# Substitutions in a minibinder against a Pantoea cupin domain

How can a small protein grip a surface that mixes oily side chains with polar groups? Covering methionines and prolines calls for hydrocarbon, but any histidine or backbone group covered along with them loses its water and needs another partner. That was the problem posed by a cupin domain-containing protein from an unclassified Pantoea. Every structure and binding verdict here came from prediction, and none from experiment.

Target sequence: MANAELIPNKGSDKIEHKLVLQSGAAWNKQSYEAYLQGKPLISVMRMSLPPVTELPWHTHAIPNTAYVLSGQLTIENKNTGVTYRAKAGEAINETVNSAHRGYTSELGAELVFFTQELKVRSFQNLCLERNLNIRP

Starting 82-residue minibinder: SLARAIVEESETPEGLVYTTRLEGYGEVVVAPSVSLDRLRRTAAQLADVIENVPFSNRETIQLLSAYADAEDLIQKKEAALQ

The predicted pose of the binder on its target:
Amino acid sequence: MANAELIPNKGSDKIEHKLVLQSGAAWNKQSYEAYLQGKPLISVMRMSLPPVTELPWHTHAIPNTAYVLSGQLTIENKNTGVTYRAKAGEAINETVNSAHRGYTSELGAELVFFTQELKVRSFQNLCLERNLNIRP
Amino acid sequence: SLARAIVEESETPEGLVYTTRLEGYGEVVVAPSVSLDRLRRTAAQLADVIENVPFSNRETIQLLSAYADAEDLIQKKEAALQ
């Protein structure tokens, strides 16, 4: 029995491509400033969201791009209430330094995230800037 | 780092278990075996940490995944009470 990873792609007889997203700005037209300077750390991650799921507010300090594999994802900006919806086959550039959250419809969502980060700042710098006390 | 988080996923006979270790702050567990009351407190803690701590994008995404699983378990346990 063949392993799926060993099976050739039989979906096309020719090279195919599609530009899904090319932008220097987030979905709400907020321009990104510049490429990050420093030692890069690239992450690609999958996330599965059940139907009718609402995620917490959060921010990103650096660009984070989501691709929707299936279902639908709605992104909401906290301060403005403006929303953007992406469906399967579409991508979203998320805002930086602006709180937002995602939520799903009855379709749920399967997502891939792409992000380029910098190595975290030293422990001393993080301690000087913020303390967090979390109690289980 | 105070903000660093490690999310581990493991499969057990009872289902998937998410263990989130927040360096310097302790362990937070999301699993089907966790009581409804504890899951509610855990989801609230995760939501608060996610909003207020400057995690990296990778850490934020992992914490969001743990939060989503906790909310799914809460919904299922609440439905079972009816």

Residues belong to the binder unless marked as the target's. At the start, helix 1 rested against target P56, W57 and H58, while helix 2 ran from target H60 and T115, past M45 and F113, to P50. Each variant was made from the working design, the best so far, and replaced it only if predicted to be better.

1. The Y25→L, Q62→M variant was predicted to bind about as well as the working design, which stayed. Position 25, on strand 3, had no steady target contact either way. M62 gave up glutamine's contact with target M45, while I61 picked up target M47, perhaps an even trade.

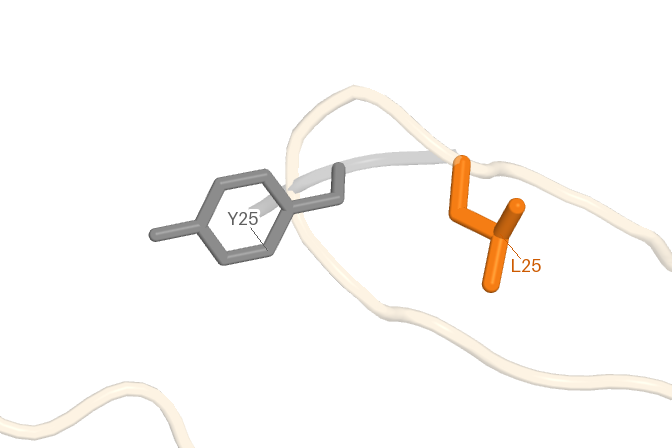
Y25→L, with no target residue near enough to draw; close-ups show old side chains in gray, new ones in orange and target residues in blue. Only one of the repeated predictions is pictured each time, with dashes for its possible hydrogen bonds; the text goes by what most predictions agree on, which may be fewer bonds.

2. The substitutions E27→Y, A47→I and S65→A sharply reduced predicted affinity, leaving no reliable model of the complex. A47 had leaned on target P56, and S65 had grazed target M47. Branched isoleucine may have fitted helix 1 poorly, but the cause remained open.

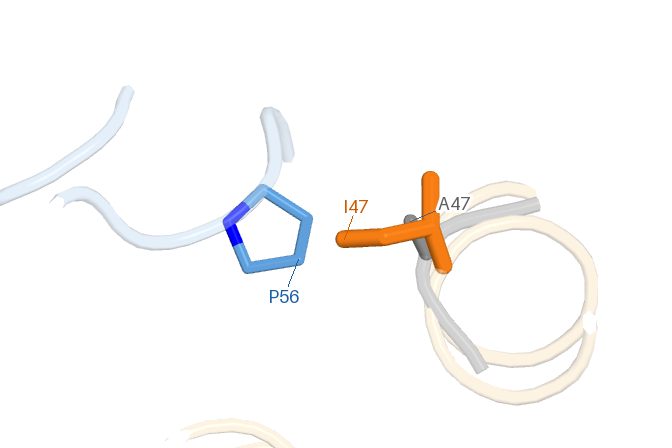
A47→I laid onto the earlier pose, beside target P56.

3. Carrying L2→F, Q45→H and S56→R, the binder was expected to attach about as firmly as before. In a shifted pose, two loop residues found partners: F2 met target A61, and R56, where serine had brushed target E117, met target V120. Position 45 stayed uninvolved. Extra contacts brought no clear benefit.

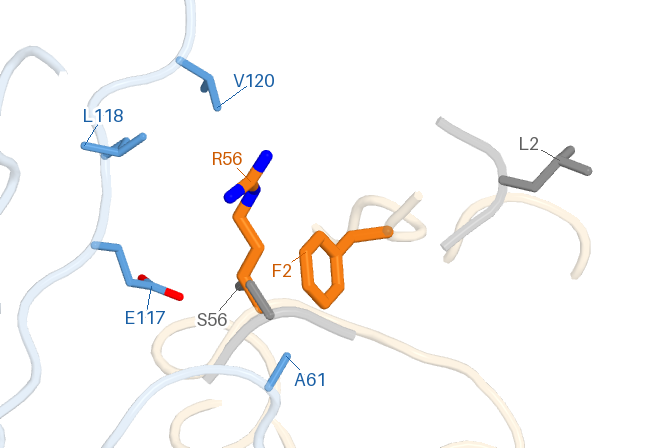
L2→F and S56→R with target A61, E117, L118 and V120.

4. For Q45→W, N57→I and I61→F, the forecast was a far looser binder, with no dependable pose. N57 had hydrogen-bonded to target H60 and T115 and to the backbone of target I62 and P63, which an isoleucine side chain cannot do. Phenylalanine may also have crowded I61's seat on target M45 and F113.

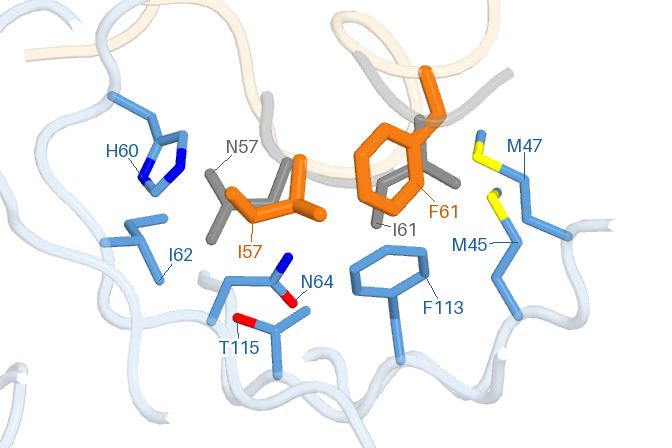
N57→I and I61→F with target M45, H60, F113 and T115.

5. The Q45→D, N52→Y, I61→D variant was a much weaker binder in prediction and could not be placed reliably. Only I61 had been in steady contact, so the likeliest cause was a carboxylate facing the oily target M45 and F113.

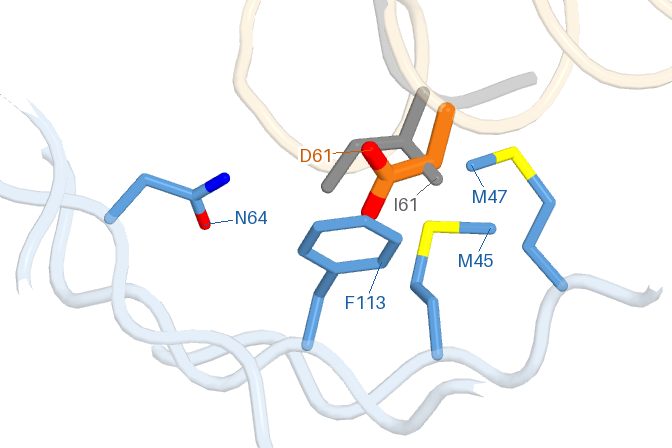
I61→D laid onto the earlier pose, near target M45, M47 and F113.

6. The substitutions A47→K and V53→T enhanced predicted affinity and entered the working design. K47 still lay on target P56, plausibly through its hydrocarbon stem, while loop position 53 stayed clear. E51 traded its salt bridge with target K78 for contact with target P56 and a hydrogen bond to the target's W57 backbone. Neither substitution was tested alone.

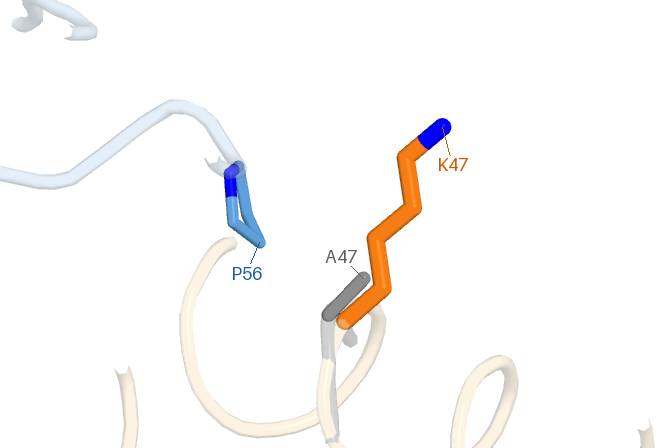
A47→K beside target P56.

7. With N57→D, I61→P and L64→N, the binder was expected to hold far less firmly, and no trustworthy pose emerged. Aspartate lacked asparagine's side-chain hydrogen-bond donor, proline probably disrupted helix 2, and a polar residue replaced the leucine covering target L55, P56 and H58. Any of these might have sufficed.

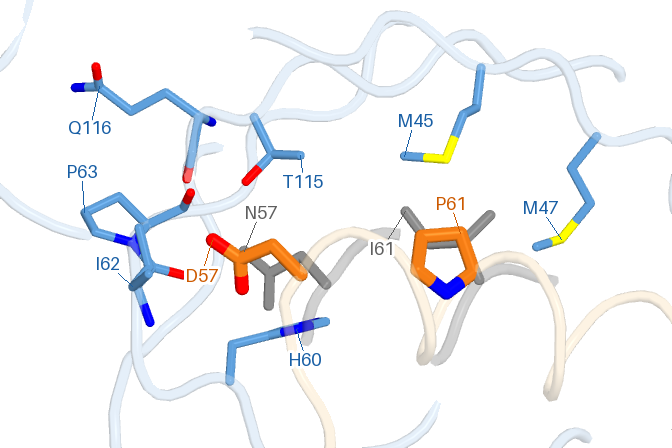
N57→D and I61→P laid onto the earlier pose, with target M45, H60, I62 and T115.

8. E51→N, I61→E and S65→G gave a binder predicted to be far looser. N51 kept the bond to the target's W57 backbone but lost the packing there. E61 hydrogen-bonded to target N64, yet brought its negative charge close to target E94, probably a costly repulsion. G65 still skimmed target M47, though glycine tends to weaken helices.

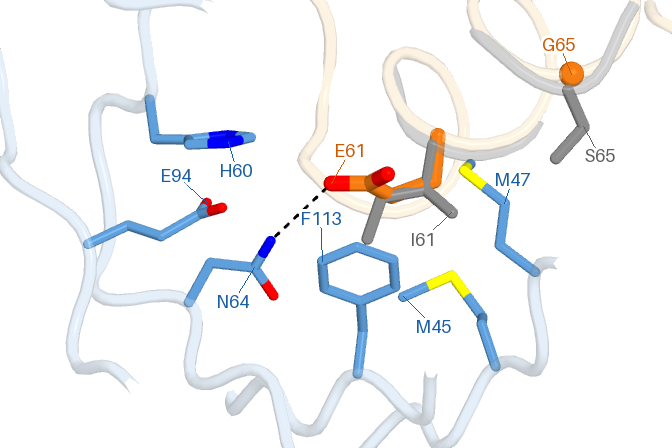
I61→E and S65→G with target M45, M47, N64, E94 and F113.

9. The N57→S, I61→L variant was modelled as a weaker binder, in a shifted pose. L61 retained isoleucine's partners, but the shorter S57 lost the hydrogen bonds to target H60, T115 and the P63 backbone. That suggested asparagine's reach mattered, although leucine's different shape could have contributed.

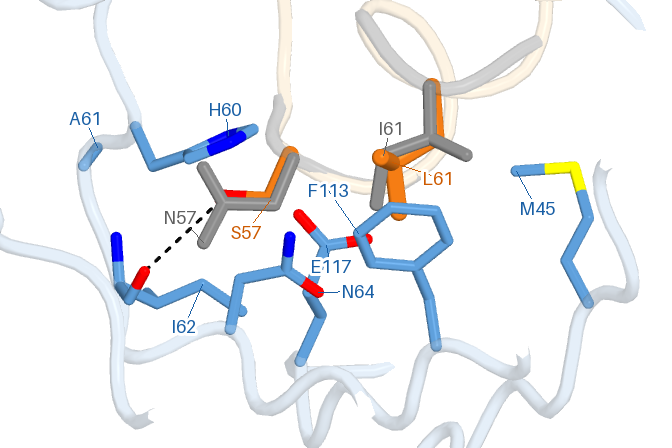
N57→S and I61→L with target M45, H60, I62, F113 and E117.

10. The substitutions T60→V and L64→M lowered computed affinity. V60 sat on target H58 as threonine had, while M64 exchanged target P56 for M47, and E51 lost its bond to the target's W57 backbone. Leucine's compact branch may have suited this spot better than a flexible chain.

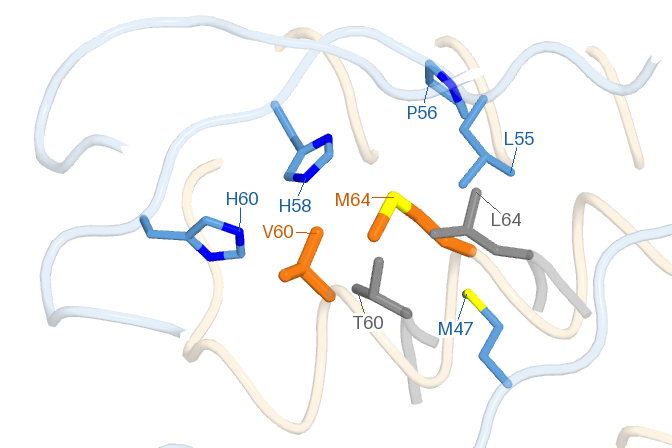
T60→V and L64→M with target M47, L55, P56 and H58.

11. Carrying Y25→H, S33→E and Q75→R, the binder was predicted to attach more firmly and became the working design. Positions 25 and 33 remained off the interface. On helix 2, R75 reached target T53 with a hydrogen bond that glutamine had not made, a plausible but unisolated source of the gain.

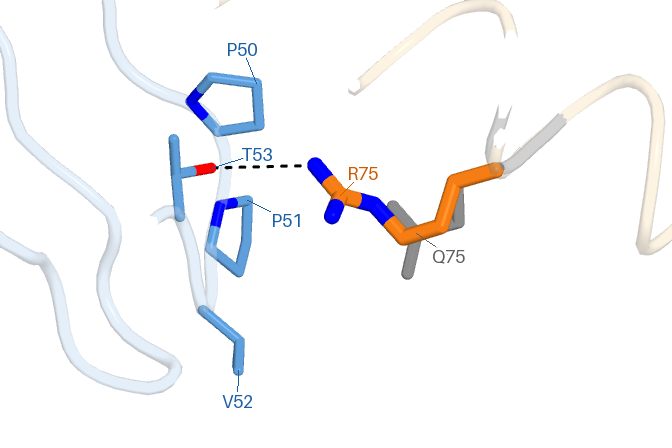
Q75→R with target P50, P51, V52 and T53.

12. For R21→E, K47→Y and L64→M, the prediction was a looser binder. E21 lost a glancing contact with target Q124, and Y47 stayed on target P56. Again M64 left that proline and E51 lost its backbone bond to target W57, a repetition that cast suspicion on the methionine.

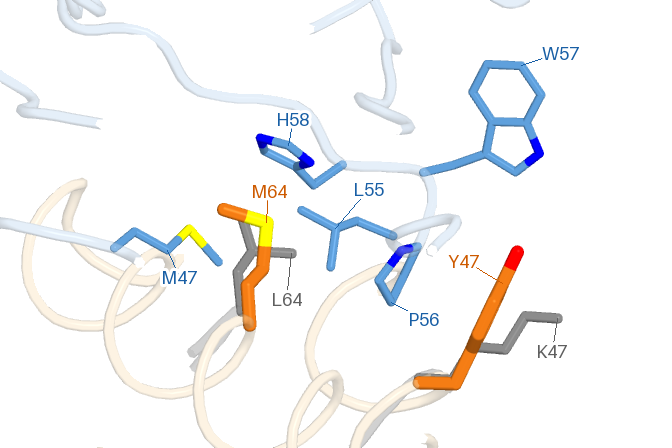
K47→Y and L64→M with target M47, L55, P56, W57 and H58.

13. The R4→Q, H25→N, E51→I variant was predicted to be far weaker. Q4 kept arginine's contacts and added a bond to the target's F123 backbone, while position 25 stayed clear. I51 still lay against target P56 and W57 but could not hydrogen-bond to the latter's backbone, perhaps leaving it unsatisfied.

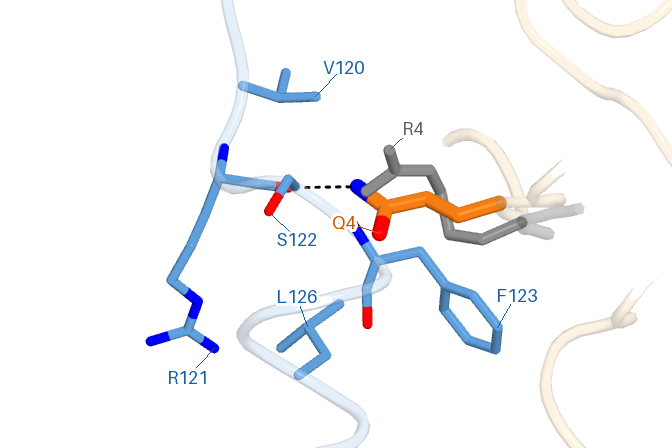
R4→Q with target V120, R121, S122 and F123.

14. The substitutions Q62→E, E71→R and D72→L, all on helix 2, raised predicted affinity and were carried forward. E62 let go of target M45, and position 71 had no steady partner. L72 took over aspartate's contact with target P50, where hydrocarbon probably suited the proline ring better than charge. R75 also gained a bond to the target's P51 backbone.

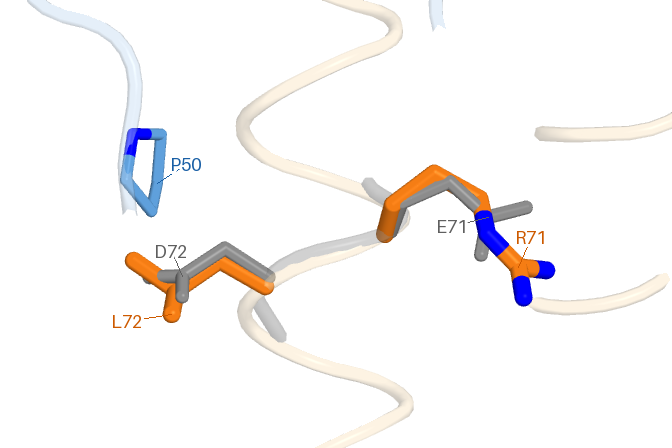
E71→R and D72→L with target P50.

15. With E23→V, K47→W and E51→Y, the binder was expected to attach much less firmly. V23 lost a loop's salt bridge to target R121 and its contact with target F123. The pose shifted as W47 spread onto target L55 and Y51 reached target K78 and A99, abandoning the W57 backbone bond. Aromatic packing apparently could not replace the polar links.

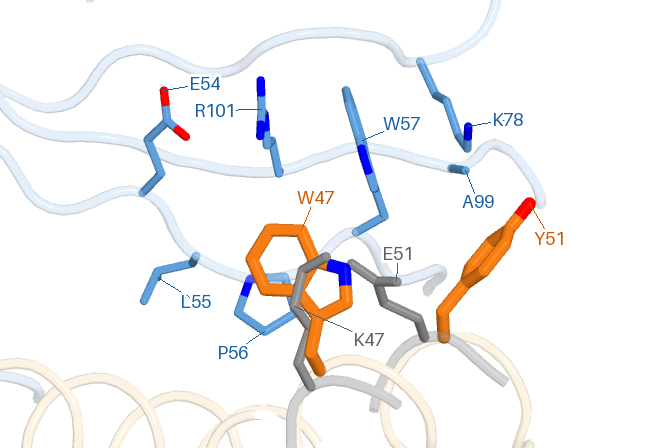
K47→W and E51→Y with target L55, P56, W57, K78 and A99.

16. S65→Y and A68→H produced a far looser binder in the modelling. Both original residues had only skimmed the target. Y65 now pressed on target M47 and bonded to its R46 backbone, and H68 grazed target P50 and T53. However, K47 and E51 came off target P56, suggesting that the added bulk pried helix 1 away.

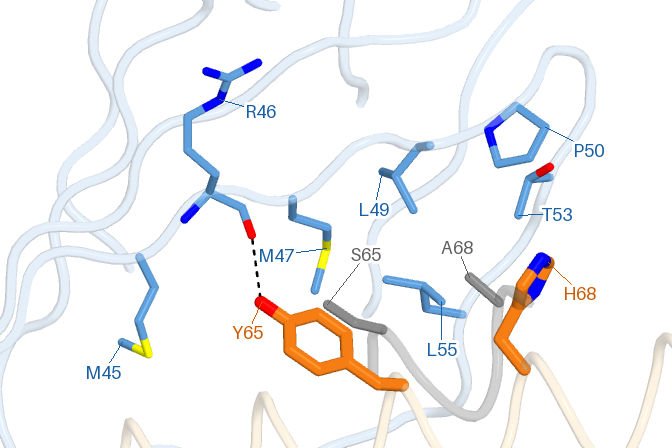
S65→Y and A68→H with target R46, M47, P50 and T53.

17. The E23→L, I61→V, E62→K variant was a weaker predicted binder. V61 kept target M45 and F113 and added M47, while position 62 stayed clear. As with V23, the salt bridge to target R121 vanished, the pose moved, and R4 lost its hold on target V120 and R121, suggesting that E23 steadied this edge.

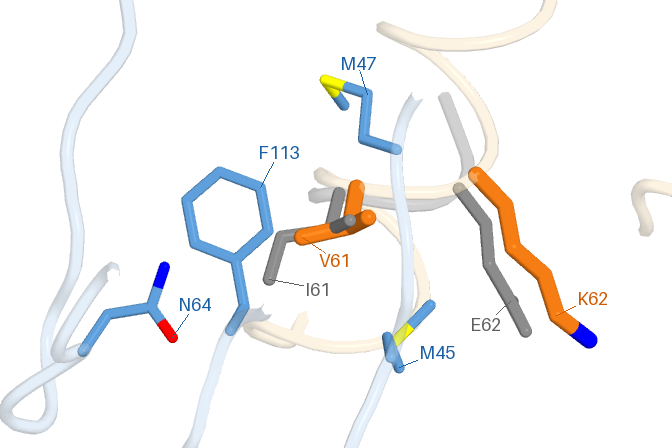
I61→V and E62→K with target M45, M47, N64 and F113.

18. The substitutions R21→T, I61→Y and L64→W greatly reduced predicted affinity, leaving no credible pose. R21 had merely brushed target F123. More probably, two large rings could not fit where I61 met target M45 and F113 and L64 met target P56 and H58.

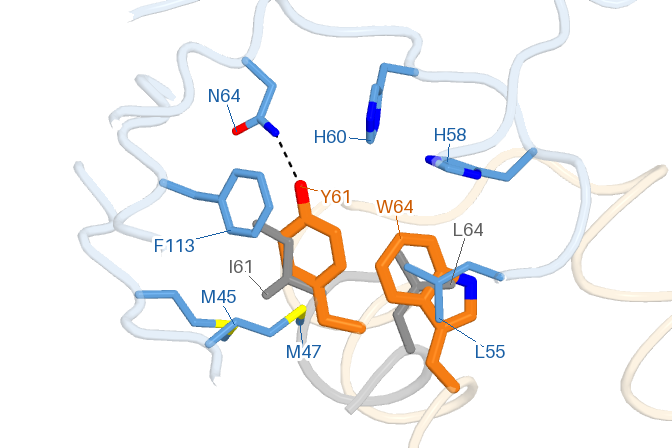
I61→Y and L64→W with target M45, L55, H58 and F113.

The best design was therefore variant 14, carrying Y25→H, S33→E, A47→K, V53→T, Q62→E, E71→R, D72→L and Q75→R. It was predicted to bind far better than the starting design, with a confidently modelled interface.

Final sequence: SLARAIVEESETPEGLVYTTRLEGHGEVVVAPEVSLDRLRRTAAQLKDVIENTPFSNRETIELLSAYADARLLIRKKEAALQ

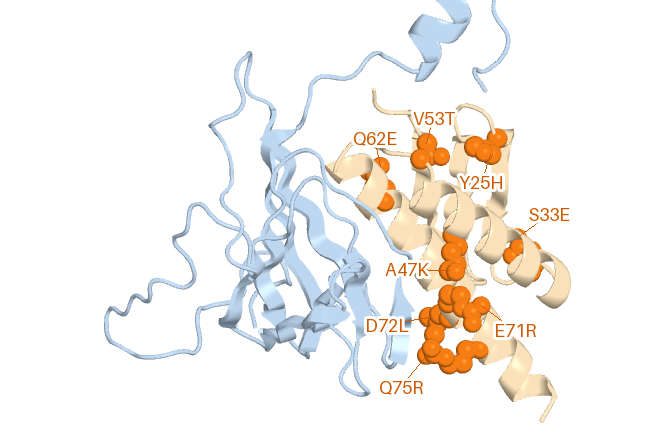
The final complex, with the target pale blue, the binder pale orange and side chains that differ from the start as orange spheres.

What did this target want? Because substitutions came in groups, the answer was an inference. At the center, the predictions favored medium-sized, branched hydrocarbon: I61 on target M45 and F113, and L64 on target P56 and H58. Around them, they favored well-placed polar groups: N57's amide at target H60 and T115, E51 at the target's W57 backbone, and E23 against target R121. The gains came at the margins, with K47 on target P56, L72 on target P50 and R75 reaching the backbone of target P51 and V52.

The predictions argued against acids or proline at 61, aromatic rings at 47 and 61, methionine at 64, added bulk at 65 and 68, and hydrophobic replacements for E23, E51 or N57. They favored keeping the central fit and its hydrogen bonds intact while improving the chemistry at the edges.